Minibinder variants against a gammaproteobacterial cytoplasmic protein

A phenylalanine on a target helix marks this binding site, with a valine and a proline in the loop beside it and a second helical surface nearby. The target is a cytoplasmic protein from Gammaproteobacteria, possibly a single domain of it, and the binder is a helical miniprotein of 63 residues.

Target sequence: MAWELESLSKCLSSNANWNVSIDGDCLSITDEDGLDAYVAISGDQILVETLLFATDTVTDVAALNEQILRTHQFVPLTTVAITAIEGQSYYMAFGALSARSTEDSVLLEVETLFANVPVLLQAYAEYLN

Starting binder: FPELHRRAEEQLARTDPGDPGGVVSVEYLVQLLERADTFTDEGVRRFIRTLAEAILAYFAARQ

Here is the predicted structure of the unmutated complex.
Amino acid sequence: MAWELESLSKCLSSNANWNVSIDGDCLSITDEDGLDAYVAISGDQILVETLLFATDTVTDVAALNEQILRTHQFVPLTTVAITAIEGQSYYMAFGALSARSTEDSVLLEVETLFANVPVLLQAYAEYLN
Amino acid sequence: FPELHRRAEEQLARTDPGDPGGVVSVEYLVQLLERADTFTDEGVRRFIRTLAEAILAYFAARQ
Repeated sequence: MAWELESLSKCLSSNANWNVSIDGDCLSITDEDGLDAYVAISGDQILVETLLFATDTVTDVAALNEQILRTHQFVPLTTVAITAIEGQSYYMAFGALSARSTEDSVLLEVETLFANVPVLLQAYAEYLN
Repeated sequence: FPELHRRAEEQLARTDPGDPGGVVSVEYLVQLLERADTFTDEGVRRFIRTLAEAILAYFAARQ
């Protein structure tokens, strides 16, 4: 199956609880709790991302980074990374799928990322100021 | 994690087996807790407790 933004948007819109829109080169998805995720096609991957918090809100970045490396394996289908946006660094929840993924796998990835975000925020809150 | 394991087993018993849940599920949590003795690092164990409590709270609210 060859994914494009239009077909991906149609697939993701099948979940009645999500508000999906095309935003330039990516999709913006808002879940029923107001969480935002962004989905993009990047070569042979479909990427799903949600920003968690800025690195400058973290009291001990090295300690949090080590905790993340030790614990992200327990978060199904989602990992945590640092990304830079306009010179600012953020931790983000991040998942990647093959572009050969089925419709069901795409839906599951996004659903899973939305489920993981509150858990990640709670689990790493002790590292925030 | 015996108390969290017991709570997860009880919640699993209430789950509709015909309703496919997401990957972040009580079933996943039971499987994780069954192997919890392999995790000795205190930070890892604290993370697992937070994860377990969050998953159980989410599903209890949907009952």

Every structure and outcome here comes from computation, and none has been measured.

At the start, the binder's Y28, L32, F39, V44 and F47 surround that phenylalanine, target F74. Binder helix 2 lies over target P76, while helix 3 runs from target Q67 toward V119. Each variant is built on the working design, the best so far, and compared with it. Substitutions always refer to the binder.

The first variant combines V44H, F47Y and R62T, and computed binding goes down. In the working design, binder V44 rests against target R70 and F74, and binder F47 sits among target T71, F74, V75, A123 and Y124. Binder R62 has no consistent partner. The variant cannot be placed reliably, so its contacts are unknown. Adding polar groups to a largely nonpolar patch is a plausible cause, but no substitution is isolated.

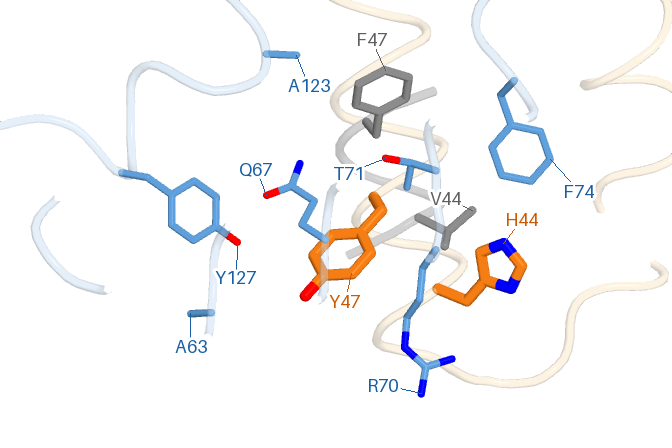
F47Y and V44H near target R70, T71, F74 and A123, with old side chains in gray, new ones in orange and target residues in blue. Dashes in these pictures mark polar contacts in a single prediction; the description keeps to bonds found in a majority of the models.

With V44F alone, computed binding also goes down. No dependable bound structure emerges to show what becomes of the valine's contacts with target R70 and F74. Since phenylalanine is still hydrophobic, the likely difficulty is fitting a ring where a short, branched side chain sat.

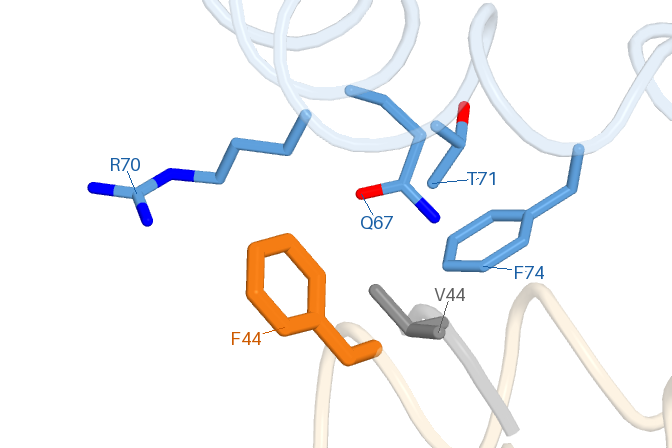
V44F beside target Q67, R70, T71 and F74.

F47S lowers computed binding. Serine is too short and polar to stand in for a ring lying between target F74 and A123, and the model no longer settles on a binding position. This single change suggests that filling that hollow helps anchor the binder.

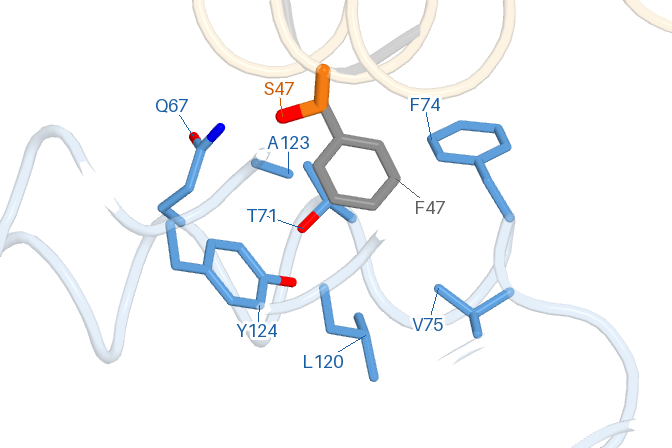
F47S, with the variant overlaid on the earlier design's pose, among target T71, F74, V75, A123 and Y124.

When V23S, V24Q and F47Q are made together, computed binding falls. Both binder valines touch target P76 in the working design, with V23 also reaching target L108 and V24 reaching target A115. The variant's placement is uncertain. It makes both contacting helices more polar, though losing the binder's F47 ring could be enough by itself.

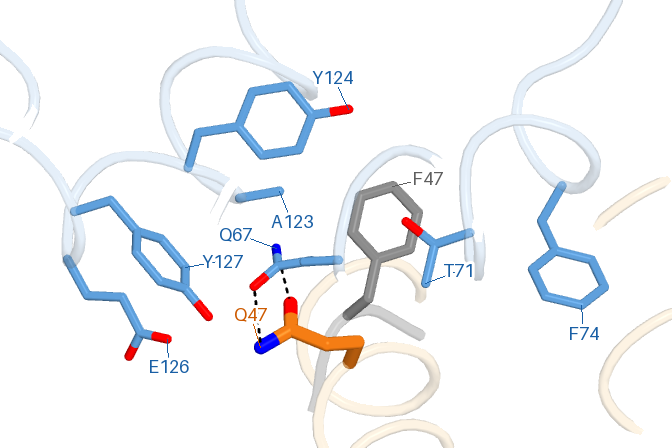
F47Q with target T71, F74, A123 and Y124.

Computed binding goes down for V23R, R46H and F47N as well. Nonpolar side chains are again lost at binder positions 23 and 47. Histidine, shorter than arginine and mostly neutral, is also unlikely to keep the salt bridge from binder R46 to target E126. The model offers no trustworthy complex, and these effects cannot be separated.

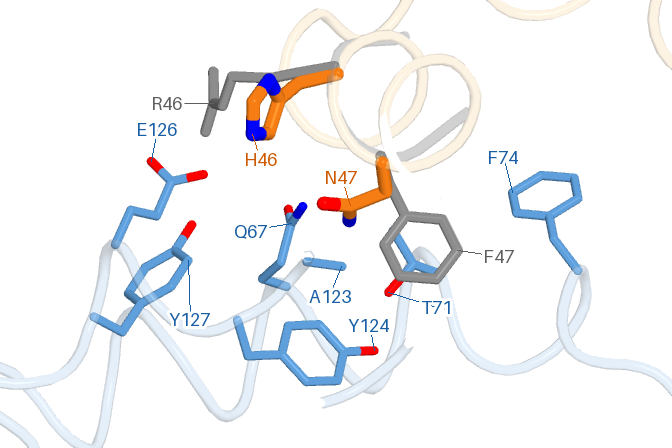
F47N and R46H, with the variant superposed on the earlier design's pose, near target F74, A123 and E126.

The next variant carries Y28E, F47L and I48L, and computed binding drops. Binder Y28 had lain against target P76 and hydrogen-bonded to the backbone of target F74, a residue that binder I48 only grazes. The new contacts are unresolved. Leucine may fill the hollow less well than phenylalanine, or glutamate may be ill suited to the nonpolar loop. The starting sequence remains the working design.

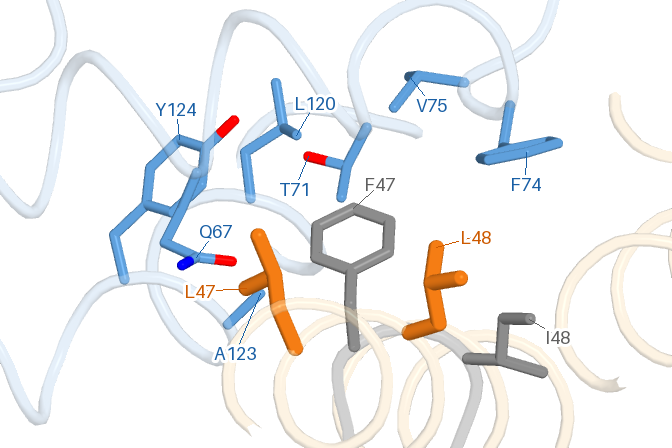
F47L and I48L beside target T71, F74, V75 and Y124.

With G21A, computed binding goes up sharply. The glycine, near the beginning of binder helix 2, has no lasting contact, whereas the alanine meets target E111. Binder V24 trades target P76 for L108, binder Y28 adds packing against target F74, and binder V23 loses its contacts. The gain comes even though binder D19 now sits near the like-charged target E111. The methyl group probably adds packing and steadies the helix, since alanine favors helices far more than glycine does. G21A enters the working design.

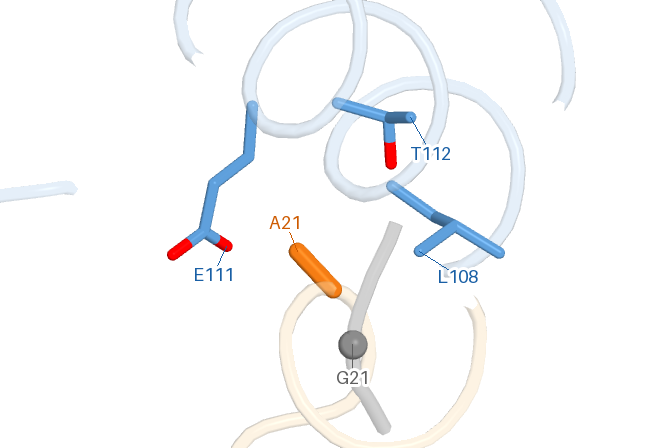
G21A, with the old binder overlaid on the new pose, near target L108, E111 and T112.

G43W sends computed binding down. The glycine's backbone hydrogen bond to target Q67 gives way to tryptophan packing across target A63, E66, Q67 and R70. Although some contacts appear elsewhere, binder F47 loses target Y124 and binder L51 loses target V119. The large ring seems to gain surface at the edge by disturbing the seating of helix 3.

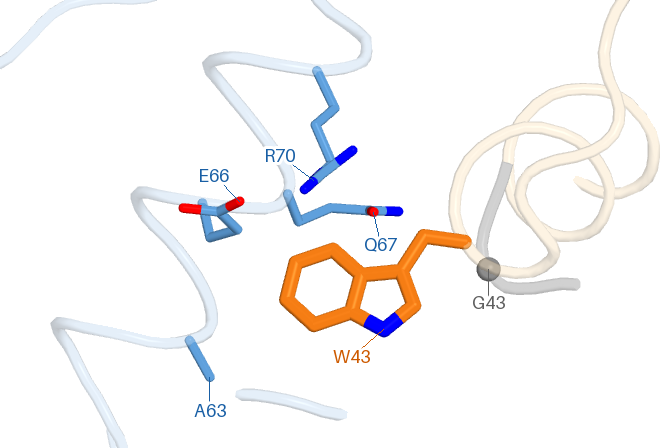
G43W against target A63, E66, Q67 and R70.

G43H leaves computed binding about level. Histidine keeps the backbone hydrogen bond to target Q67, which suggests that the position accepts a side chain as long as the backbone stays in place. The working design keeps its glycine.

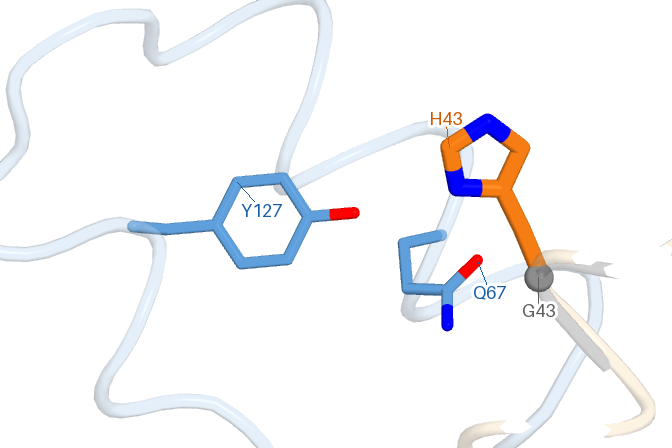
G43H with target Q67 and Y127.

Combining Y28D, G43Q and F47N takes computed binding far down. These positions had supplied the tyrosine against target F74 and P76, the backbone bond to target Q67 and the ring in the hollow. No reliable pose remains. The loss fits the earlier replacements of binder F47, although the other substitutions may contribute.

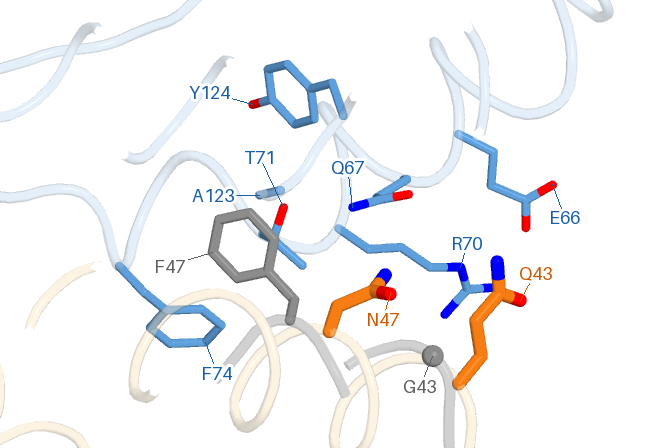
F47N and G43Q near target Q67, R70, T71, F74 and A123.

For G18A, Y28D and L51F, computed binding again falls steeply. Binder G18 is a loop residue without a regular target partner, and binder L51 touches target F74 and V119. The variant cannot be positioned with confidence. An aspartate replacing the tyrosine beside target P76 is one suspect, but an altered loop or the larger residue at binder position 51 cannot be excluded from this result.

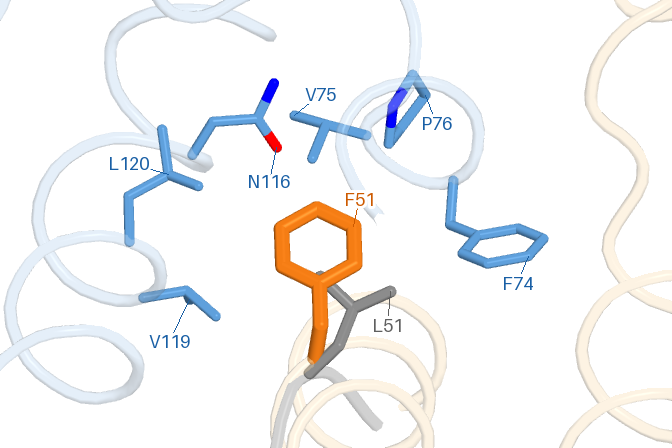
L51F among target F74, V75, P76 and V119.

S25I raises computed binding by a large margin. Serine only brushes target P76 and T112, while isoleucine packs against both. Along helix 2, binder P20 gains target L108, binder A21 gains target T112 and binder V24 regains target P76. Binder D19 is no longer close to target E111. Binder F47 loses target V75, and the hydrogen bond from binder Y28 moves from the backbone of target F74 to that of Q73. The branched hydrophobic side chain appears to fill a gap and seat the helix more closely. S25I is carried forward with G21A.

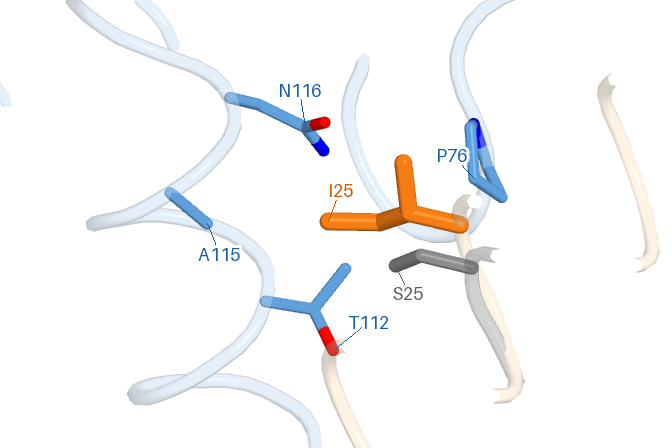
S25I beside target P76, T112, A115 and N116.

With Y28R, L51V and A54L, computed binding goes down. The arginine keeps target P76 but lacks the tyrosine's contacts with target Q73 and F74. The valine touches target V119 instead of F74, and the new leucine meets target V119 and Q122, as alanine did. Binder P20, A21 and I25 lose target L108, T112 and P76, respectively. A looser helix 2 may explain the decline, but it cannot be assigned to one substitution.

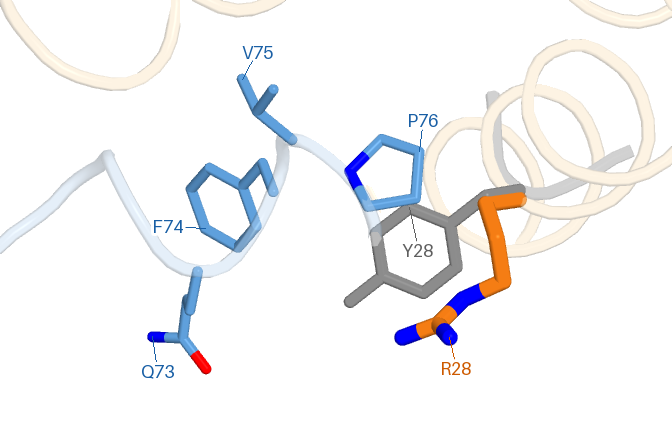
Y28R near target Q73, F74, V75 and P76.

A54K on its own brings computed binding far down. Lysine keeps target V119 and Q122, adds target P118 and forms a hydrogen bond to Q122, so the local contacts do not explain the loss. Farther away, binder P20, A21 and V24 lose target L108, T112 and P76, respectively, and binder D19 returns toward target E111. A long side chain here may tilt the binder and pull helix 2 out of position.

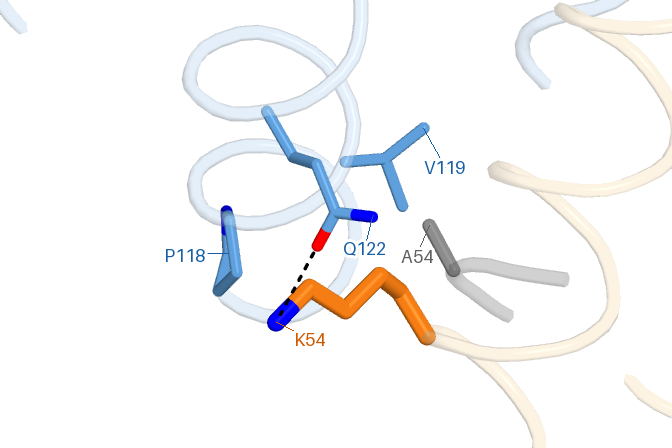
A54K against target P118, V119 and Q122.

Computed binding is essentially unchanged by F39Y. Either ring reaches from the binder loop to target F74, and the added hydroxyl finds no new target partner. The working design retains phenylalanine.

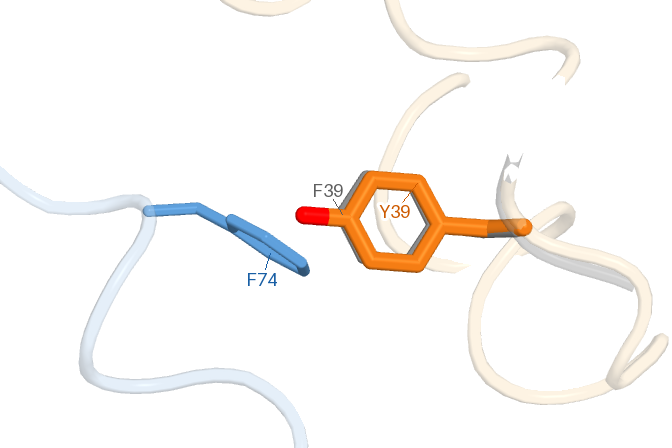
F39Y beside target F74.

Y28S, T50A and L51F come together in one variant, and computed binding goes up. The serine retains target P76 but gives up Q73 and F74, and the alanine only skims target A123, where threonine had packed. The phenylalanine spans target F74, V75 and V119, where leucine reached only F74. Binder R46 gains packing against target E126, while binder I25 loses target P76. The larger ring may fill the interface better, with the smaller residues making room, though no variant isolates this. L51F also appeared in the steep loss with G18A and Y28D, so the accompanying substitutions matter. All three are kept.

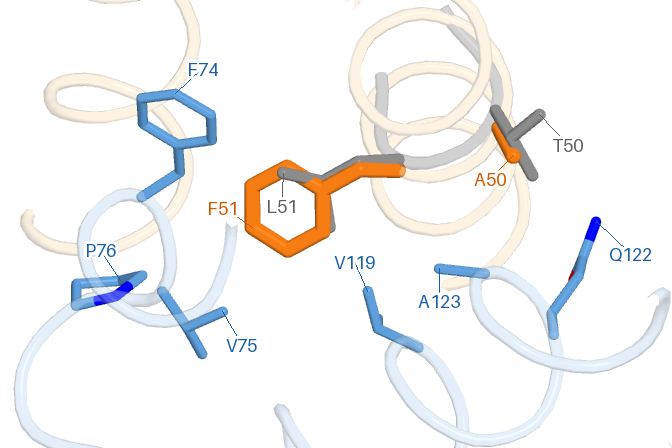
L51F and T50A with target F74, V75, V119 and A123.

The best design overall carries G21A, S25I, Y28S, T50A and L51F. Its computed binding is far above that of the start, and its interface is predicted with confidence.

Final binder: FPELHRRAEEQLARTDPGDPAGVVIVESLVQLLERADTFTDEGVRRFIRAFAEAILAYFAARQ

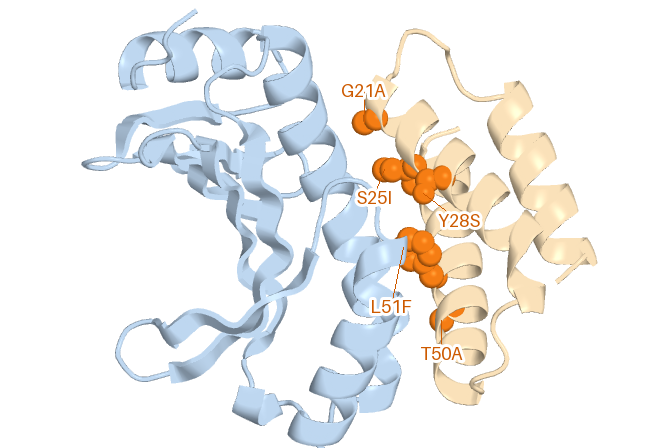
The whole final complex, with the target in pale blue, the binder in pale orange and side chains that differ from the start as orange spheres.

The predictions favor a binder that encloses target F74 in nonpolar side chains. Binder F47 and F51 supply aromatic rings, a compact V44 sits alongside, and L32, F39 and I48 complete the enclosure. On helix 2, the clearest gains come from alanine at position 21, against target E111 and T112, and isoleucine at 25, against target T112. Binder P20, V24 and S28 extend that face across target L108, L77 and P76. On helix 3, a small A54 joins I55 and Y58 around target V119. Polar contacts line the modelled rim, though their separate worth is untested: the binder's G43 backbone bonds to target Q67, and binder R46 and R62 form salt bridges with target E126 and D33, respectively.

The predictions disfavor a small polar residue at binder position 47, phenylalanine at 44, tryptophan at 43 and a long side chain at 54. Charged residues at binder position 28 appear only in losing variants, always alongside other changes. Extra contacts at the edge are best avoided when they cost either helix its close fit to the target.